The target is a DUF4304 domain-containing protein.

Target sequence: MPLDPLEQRTDPQEALEEFWGVAFPILARQERERASAILEAWVAAWKGKQRVVNLTRSNHGAFLHFAQFMDGAWVQAFTFIASRKEGVSLRGPDPDRLRRAHKLRRHRVDSGPLDKLYEAWSAHPEARDAGHAVEFFIHETPDETWEACLTETLQCLGS

Starting binder sequence: GLSLAERARRALEAGDEKALNRYIQEFVDLLRKYMKGEASEEEKRSIKEFVDFVHENPEADFRLEFALMFVADVDEYDGEHLGYFDALADLLKQ

Co-folded model of the target and the binder:
Amino acid sequence: MPLDPLEQRTDPQEALEEFWGVAFPILARQERERASAILEAWVAAWKGKQRVVNLTRSNHGAFLHFAQFMDGAWVQAFTFIASRKEGVSLRGPDPDRLRRAHKLRRHRVDSGPLDKLYEAWSAHPEARDAGHAVEFFIHETPDETWEACLTETLQCLGS
Amino acid sequence: GLSLAERARRALEAGDEKALNRYIQEFVDLLRKYMKGEASEEEKRSIKEFVDFVHENPEADFRLEFALMFVADVDEYDGEHLGYFDALADLLKQ
Repeated sequence: MPLDPLEQRTDPQEALEEFWGVAFPILARQERERASAILEAWVAAWKGKQRVVNLTRSNHGAFLHFAQFMDGAWVQAFTFIASRKEGVSLRGPDPDRLRRAHKLRRHRVDSGPLDKLYEAWSAHPEARDAGHAVEFFIHETPDETWEACLTETLQCLGS
Repeated sequence: GLSLAERARRALEAGDEKALNRYIQEFVDLLRKYMKGEASEEEKRSIKEFVDFVHENPEADFRLEFALMFVADVDEYDGEHLGYFDALADLLKQ
């Protein structure tokens, strides 16, 4: 069983460092400096008591999860993925999963902010279909798209 | 011995965050066992009892939701599609 994900949520920089250790060898050499800058910018923007950055691992690589406390519950907004098979990417949001999680909740959680974010990210030509979410790969997504997605994220989920 | 829910309750009352996290992880493991059809009747009762504890205690509720979000995300990516929320709903109707 991997380490308890909750034990890592209190230090986003440690989570980022461990994620980077997995992402670095997966990335092409010329992409590493840019990818590092993107990850640092997203982690730096995702701060505050109501926000958590957490790491999990699998046989295929690592996941750097970004969650926010909203509408009375913790909501996973999106995830950076370092996959040895597929590369390094950003995936999310998944409002359908949030709605499915309602079965455990004592109250319904408003999926509106995630629905808006999904629509905004989906409008970018670099967005790839990831089932109930969209995905952006580092190697094919330009800097202006990363900046636009971060702006959209902070607008839809608050800042 | 003490049930999982009682151990978690004692950890919560003591402010023992690491112990509470461990018991939540044990609950996730029990839920996986249930989803594979491998849980005993005692283990099913333990799952139901833990859900009651979580519903009574907002901090435990937050931690369980947090754990399930990340574990479910990884399991779905790895192709396991475990359906944690559906499984809990089904068990609780029994």

Every structure here was predicted, and every judgment of binding was inferred from those predictions rather than measured.

## Variant 1: three neighbours in helix 4

The mutations E65->D, M69->E and F70->E all fell in binder helix 4. E65 had formed a salt bridge with target R105, M69 had lain against target W74, V75 and Q76, and F70 against target N54, H65, A67 and Q76.

The variant ranked worse than the starting sequence, which remained the parent sequence. It could not be placed reliably on the target. Burying acids in place of hydrophobic side chains was probably costly, though no mutation was isolated.

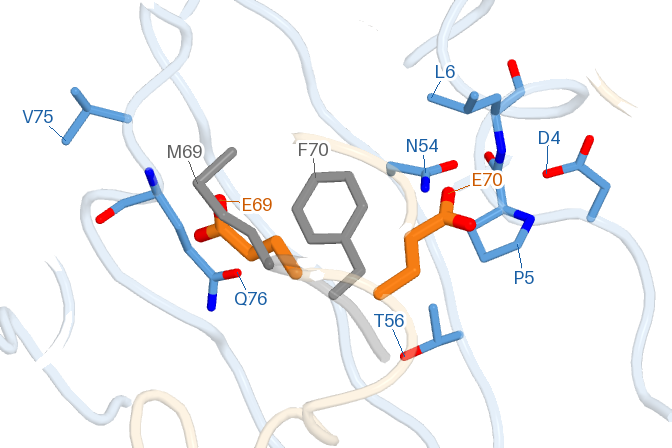
F70->E and M69->E laid onto the parent's pose near target N54, V75 and Q76, with old side chains gray, new ones orange and target residues blue. The close-ups each come from a single predicted structure, whose polar contacts are dashed; the text follows the consensus of the predictions, so the two can differ.

## Variant 2: a longer acid

D73->E lengthened a helix 4 residue that hydrogen-bonded to target H65, Q76 and T79 and paired with target R97.

It ranked better and became the parent sequence. E73 kept the hydrogen bonds and touched R97 without the salt bridge, while binder E76 gained one with target R100. The extra methylene may let the acid reach its partners more comfortably.

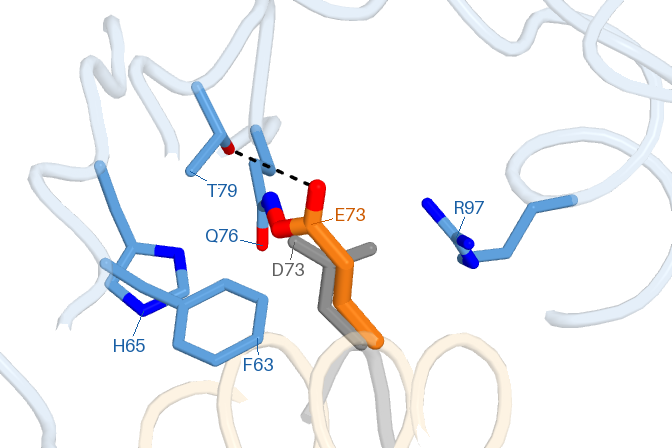
D73->E among target H65, Q76, T79 and R97.

## Variant 3: the acids of helix 4

E65->Q and E76->A neutralized the binder's partners for target R105 and for target R97 and R100, respectively, while E73->D shortened the acid at target H65, Q76 and T79.

The combination ranked worse and was dropped. No dependable binding arrangement emerged. Lost attraction to the arginines may have added to the cost of restoring aspartate.

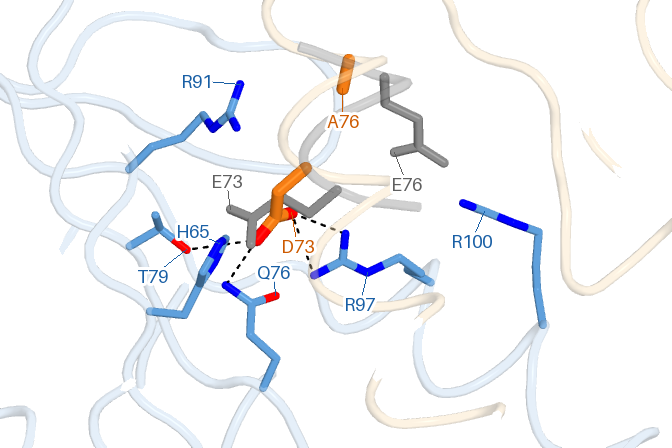
E73->D and E76->A near target H65, Q76, R97 and R100.

## Variant 4: positions 55 and 62

H55->K changed a helix 3 residue with no lasting target contact, and F62->E replaced a helix 4 ring resting on target W74.

Ranking better, the pair was carried forward. K55 stayed uninvolved and E62 only grazed target L3. Binder F85 gained contact with target R100, while binder M69 lost target W74. These contacts do not clearly explain the improvement.

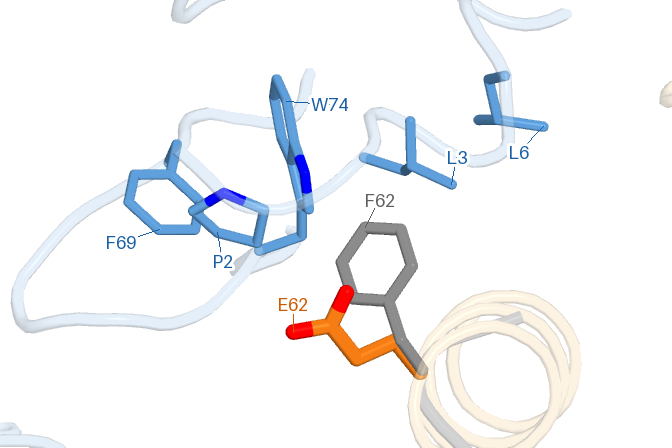
F62->E near target L3, L6 and W74.

## Variant 5: leucine at 66

F66->L removed a helix 4 ring that touched target P5, L6, A67 and W74.

The result ranked better and became the parent sequence. L66 retained only the W74 contact, so the benefit may have come from an easier fit for a smaller hydrophobic group.

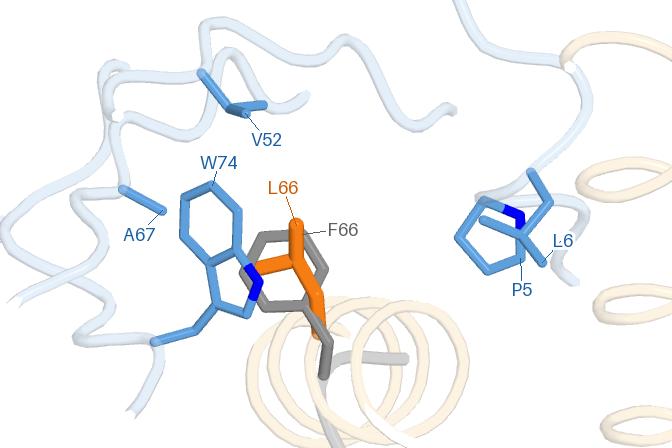
F66->L beside target P5, L6, A67 and W74.

## Variant 6: positions 17, 61 and 65

E17->R altered a helix 2 residue outside the interface. In helix 4, D61->L and E65->I replaced acids that only brushed target R105 in this parent, with E65 also skimming target H107.

Together they ranked better, and all were kept. I65 settled against target L104 and R105, L61 lightly met L104, and R17 made no consistent contact. Binder E62 gained contact with target A73 and a hydrogen bond to the target W74 backbone, and binder M69 reached target R97. Hydrophobic cover for L104 plausibly helped, but no single mutation can be credited.

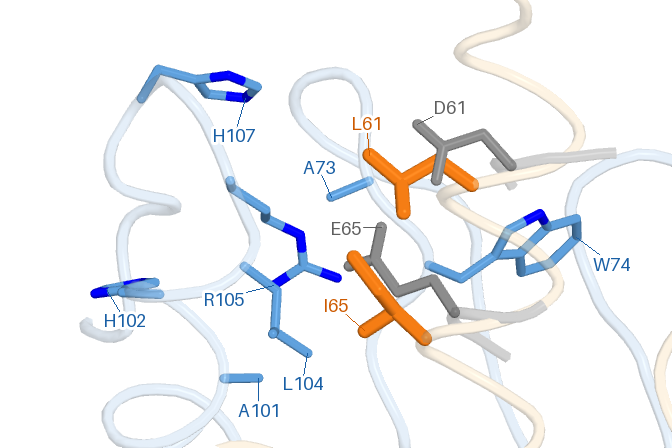
E65->I and D61->L near target L104, R105 and H107.

## Variant 7: glycine at 66

L66->G removed the binder side chain lying against target A67 and W74.

This ranked far worse than the parent sequence. G66 scarcely reached target P5, binder E62 lost target A73 and W74, and binder M69 lost target Q76. Glycine probably left a cavity and loosened the helix.

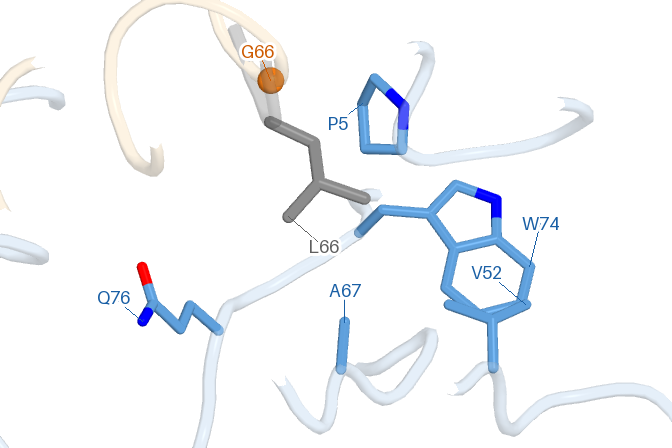
L66->G near target P5, A67, W74 and Q76.

## Variant 8: isoleucine at 62

E62->I replaced an acid that touched target A73, hydrogen-bonded to the target W74 backbone and formed a salt bridge with target R105.

It ranked worse, so glutamate stayed. I62 met target L3 and W74, but binder L66, M69 and L92 lost target A67, R97 and L104, respectively. Hydrophobic contact apparently could not replace the polar links.

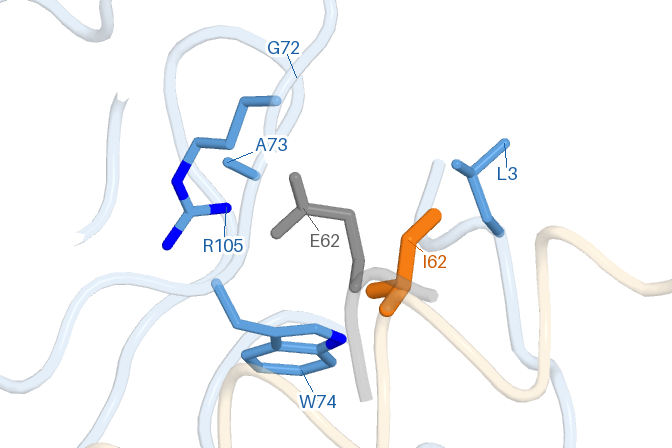
E62->I near target L3, A73, W74 and R105.

## Variant 9: positions 61 and 73

L61->K put a charge at a glancing contact with target L104, and E73->D shortened the acid bonded to target H65, Q76 and T79.

The pair ranked worse and was set aside. K61 hydrogen-bonded to the L104 backbone, D73 kept its hydrogen bonds and paired with target R97, and binder F70 reached target L6. These gains leave the decline unexplained.

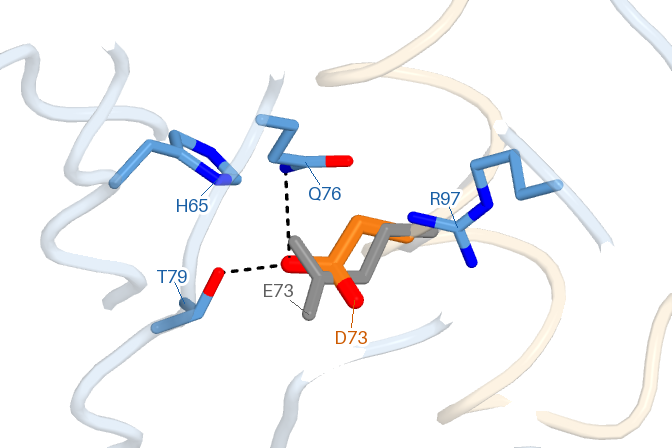
E73->D beside target H65, Q76, T79 and R97.

## Variant 10: tryptophan at 71

V71->W enlarged a helix 4 residue that had no regular target partner.

The ranking was about the same, and valine stayed. W71 leaned on target L6, a contact that seemingly added little.

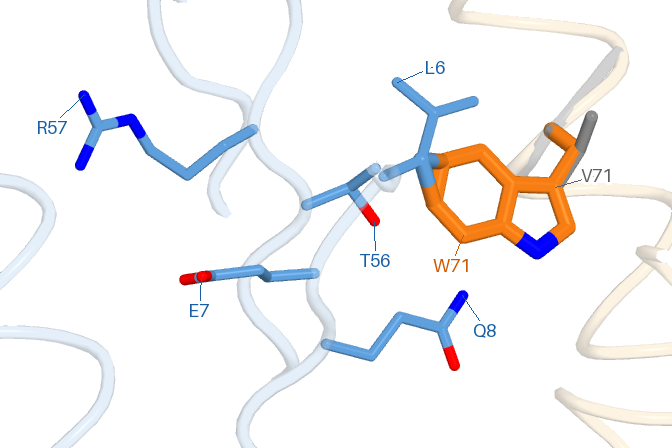
V71->W near target L6, E7 and Q8.

## Variant 11: aspartate alone

E73->D now came alone, at the residue that bonded to target H65, Q76 and T79 and lay against target R97.

The variant ranked worse, and E73 was retained. D73 preserved those hydrogen bonds, adding a salt bridge to R97 and a backbone hydrogen bond with target R91. Together with variant 2, this suggests that reach mattered more than extra interactions. Aspartate could also account for variant 9.

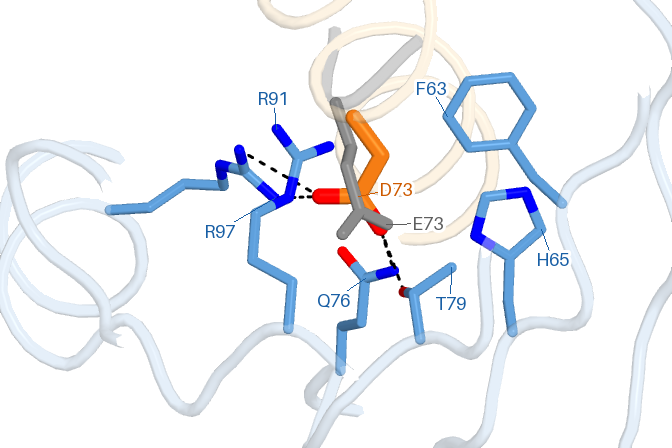
E73->D among target H65, Q76, T79, R91 and R97.

## Variant 12: tyrosine at 62

E62->Y put a ring in place of the acid engaging target A73, W74 and R105.

Tyrosine ranked worse and was not kept. It rested against target F69 and R105 without the backbone hydrogen bond or salt bridge, again suggesting that this position favors an acid.

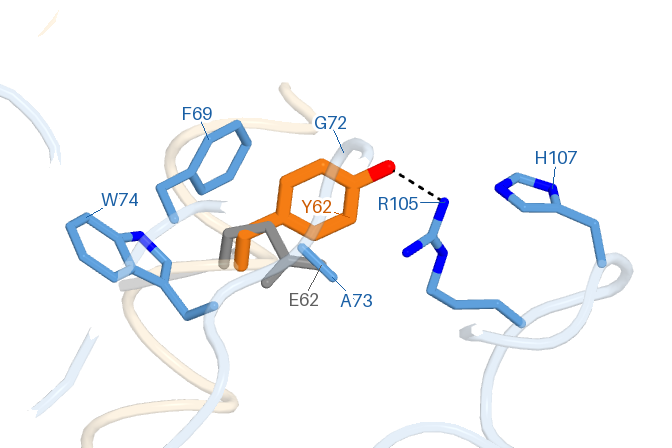
E62->Y near target F69, A73, W74 and R105.

## Variant 13: lysine at 69

M69->K introduced a charge where methionine had nestled among target Q76, R97 and L98.

The variant ranked far worse and was discarded. Its placement on the target was uncertain. A partly buried positive charge beside R97 is a likely cause.

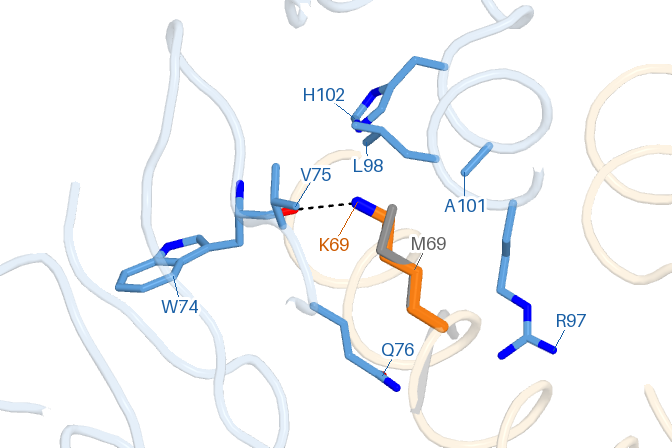
M69->K among target Q76, R97 and L98.

## Variant 14: tyrosine at 70

F70->Y added a hydroxyl to the ring contacting target N54, H65, A67 and Q76.

It ranked roughly level with the parent sequence, which was retained. Y70 hydrogen-bonded to N54 but lost A67, and binder L66 gained Q76. The gains and losses may have cancelled.

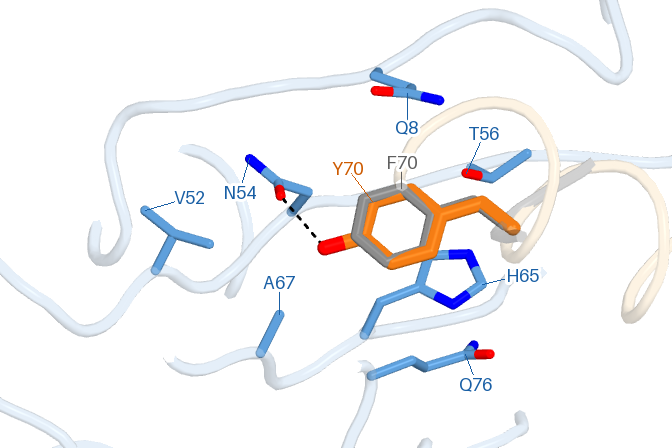
F70->Y beside target N54, H65, A67 and Q76.

## Variant 15: histidine at 78

D78->H replaced a helix 4 acid hydrogen-bonded to H60 in a target loop.

The ranking hardly moved, and D78 stayed. H78 still touched H60 and bonded to target S58 instead, apparently an even trade.

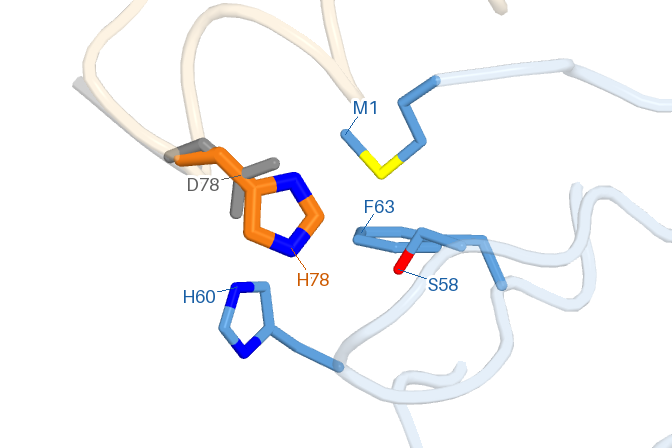
D78->H near target S58, H60 and F63.

## What the predictions favor

Variant 6 was the best overall and ranked far better than the start. It carried E17->R, H55->K, D61->L, F62->E, E65->I, F66->L and D73->E.

Final binder sequence: GLSLAERARRALEAGDRKALNRYIQEFVDLLRKYMKGEASEEEKRSIKEFVDFVKENPEALERLILALMFVAEVDEYDGEHLGYFDALADLLKQ

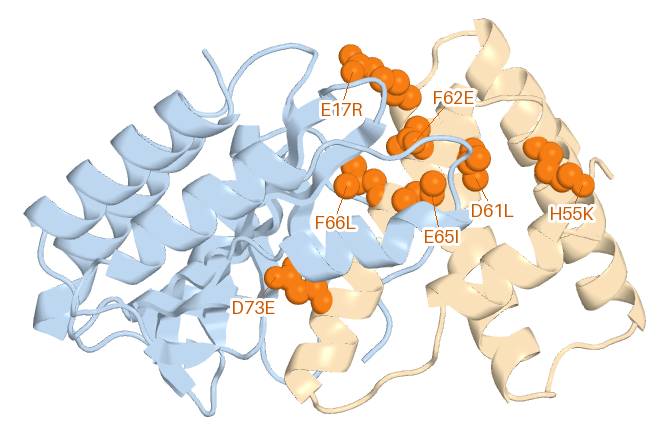
The final complex, with the target pale blue, the binder pale orange and side chains that differ from the start as orange spheres.

The predicted interface rests mainly on binder helix 4. The predictions favor leucine at 66 against target A67 and W74, methionine at 69 against target Q76, R97 and L98, and phenylalanine or tyrosine at 70 beside target N54 and H65. They favor glutamates on either side: at 62 for the target W74 backbone and R105, and at 73 for target H65, Q76 and T79. Isoleucine at 65 and an acid at 76 look useful, but were changed only in combinations.

Binder Y77 against target F63, I81, S83 and R91, and helix 5 against target K103 and L104, extend the modelled interface but were never varied. Binder positions 71 and 78 each tolerated the replacement tried. The predictions argue most strongly against glycine at 66 and lysine at 69, and also against aspartate at 73 and isoleucine or tyrosine at 62, even where these make new contacts.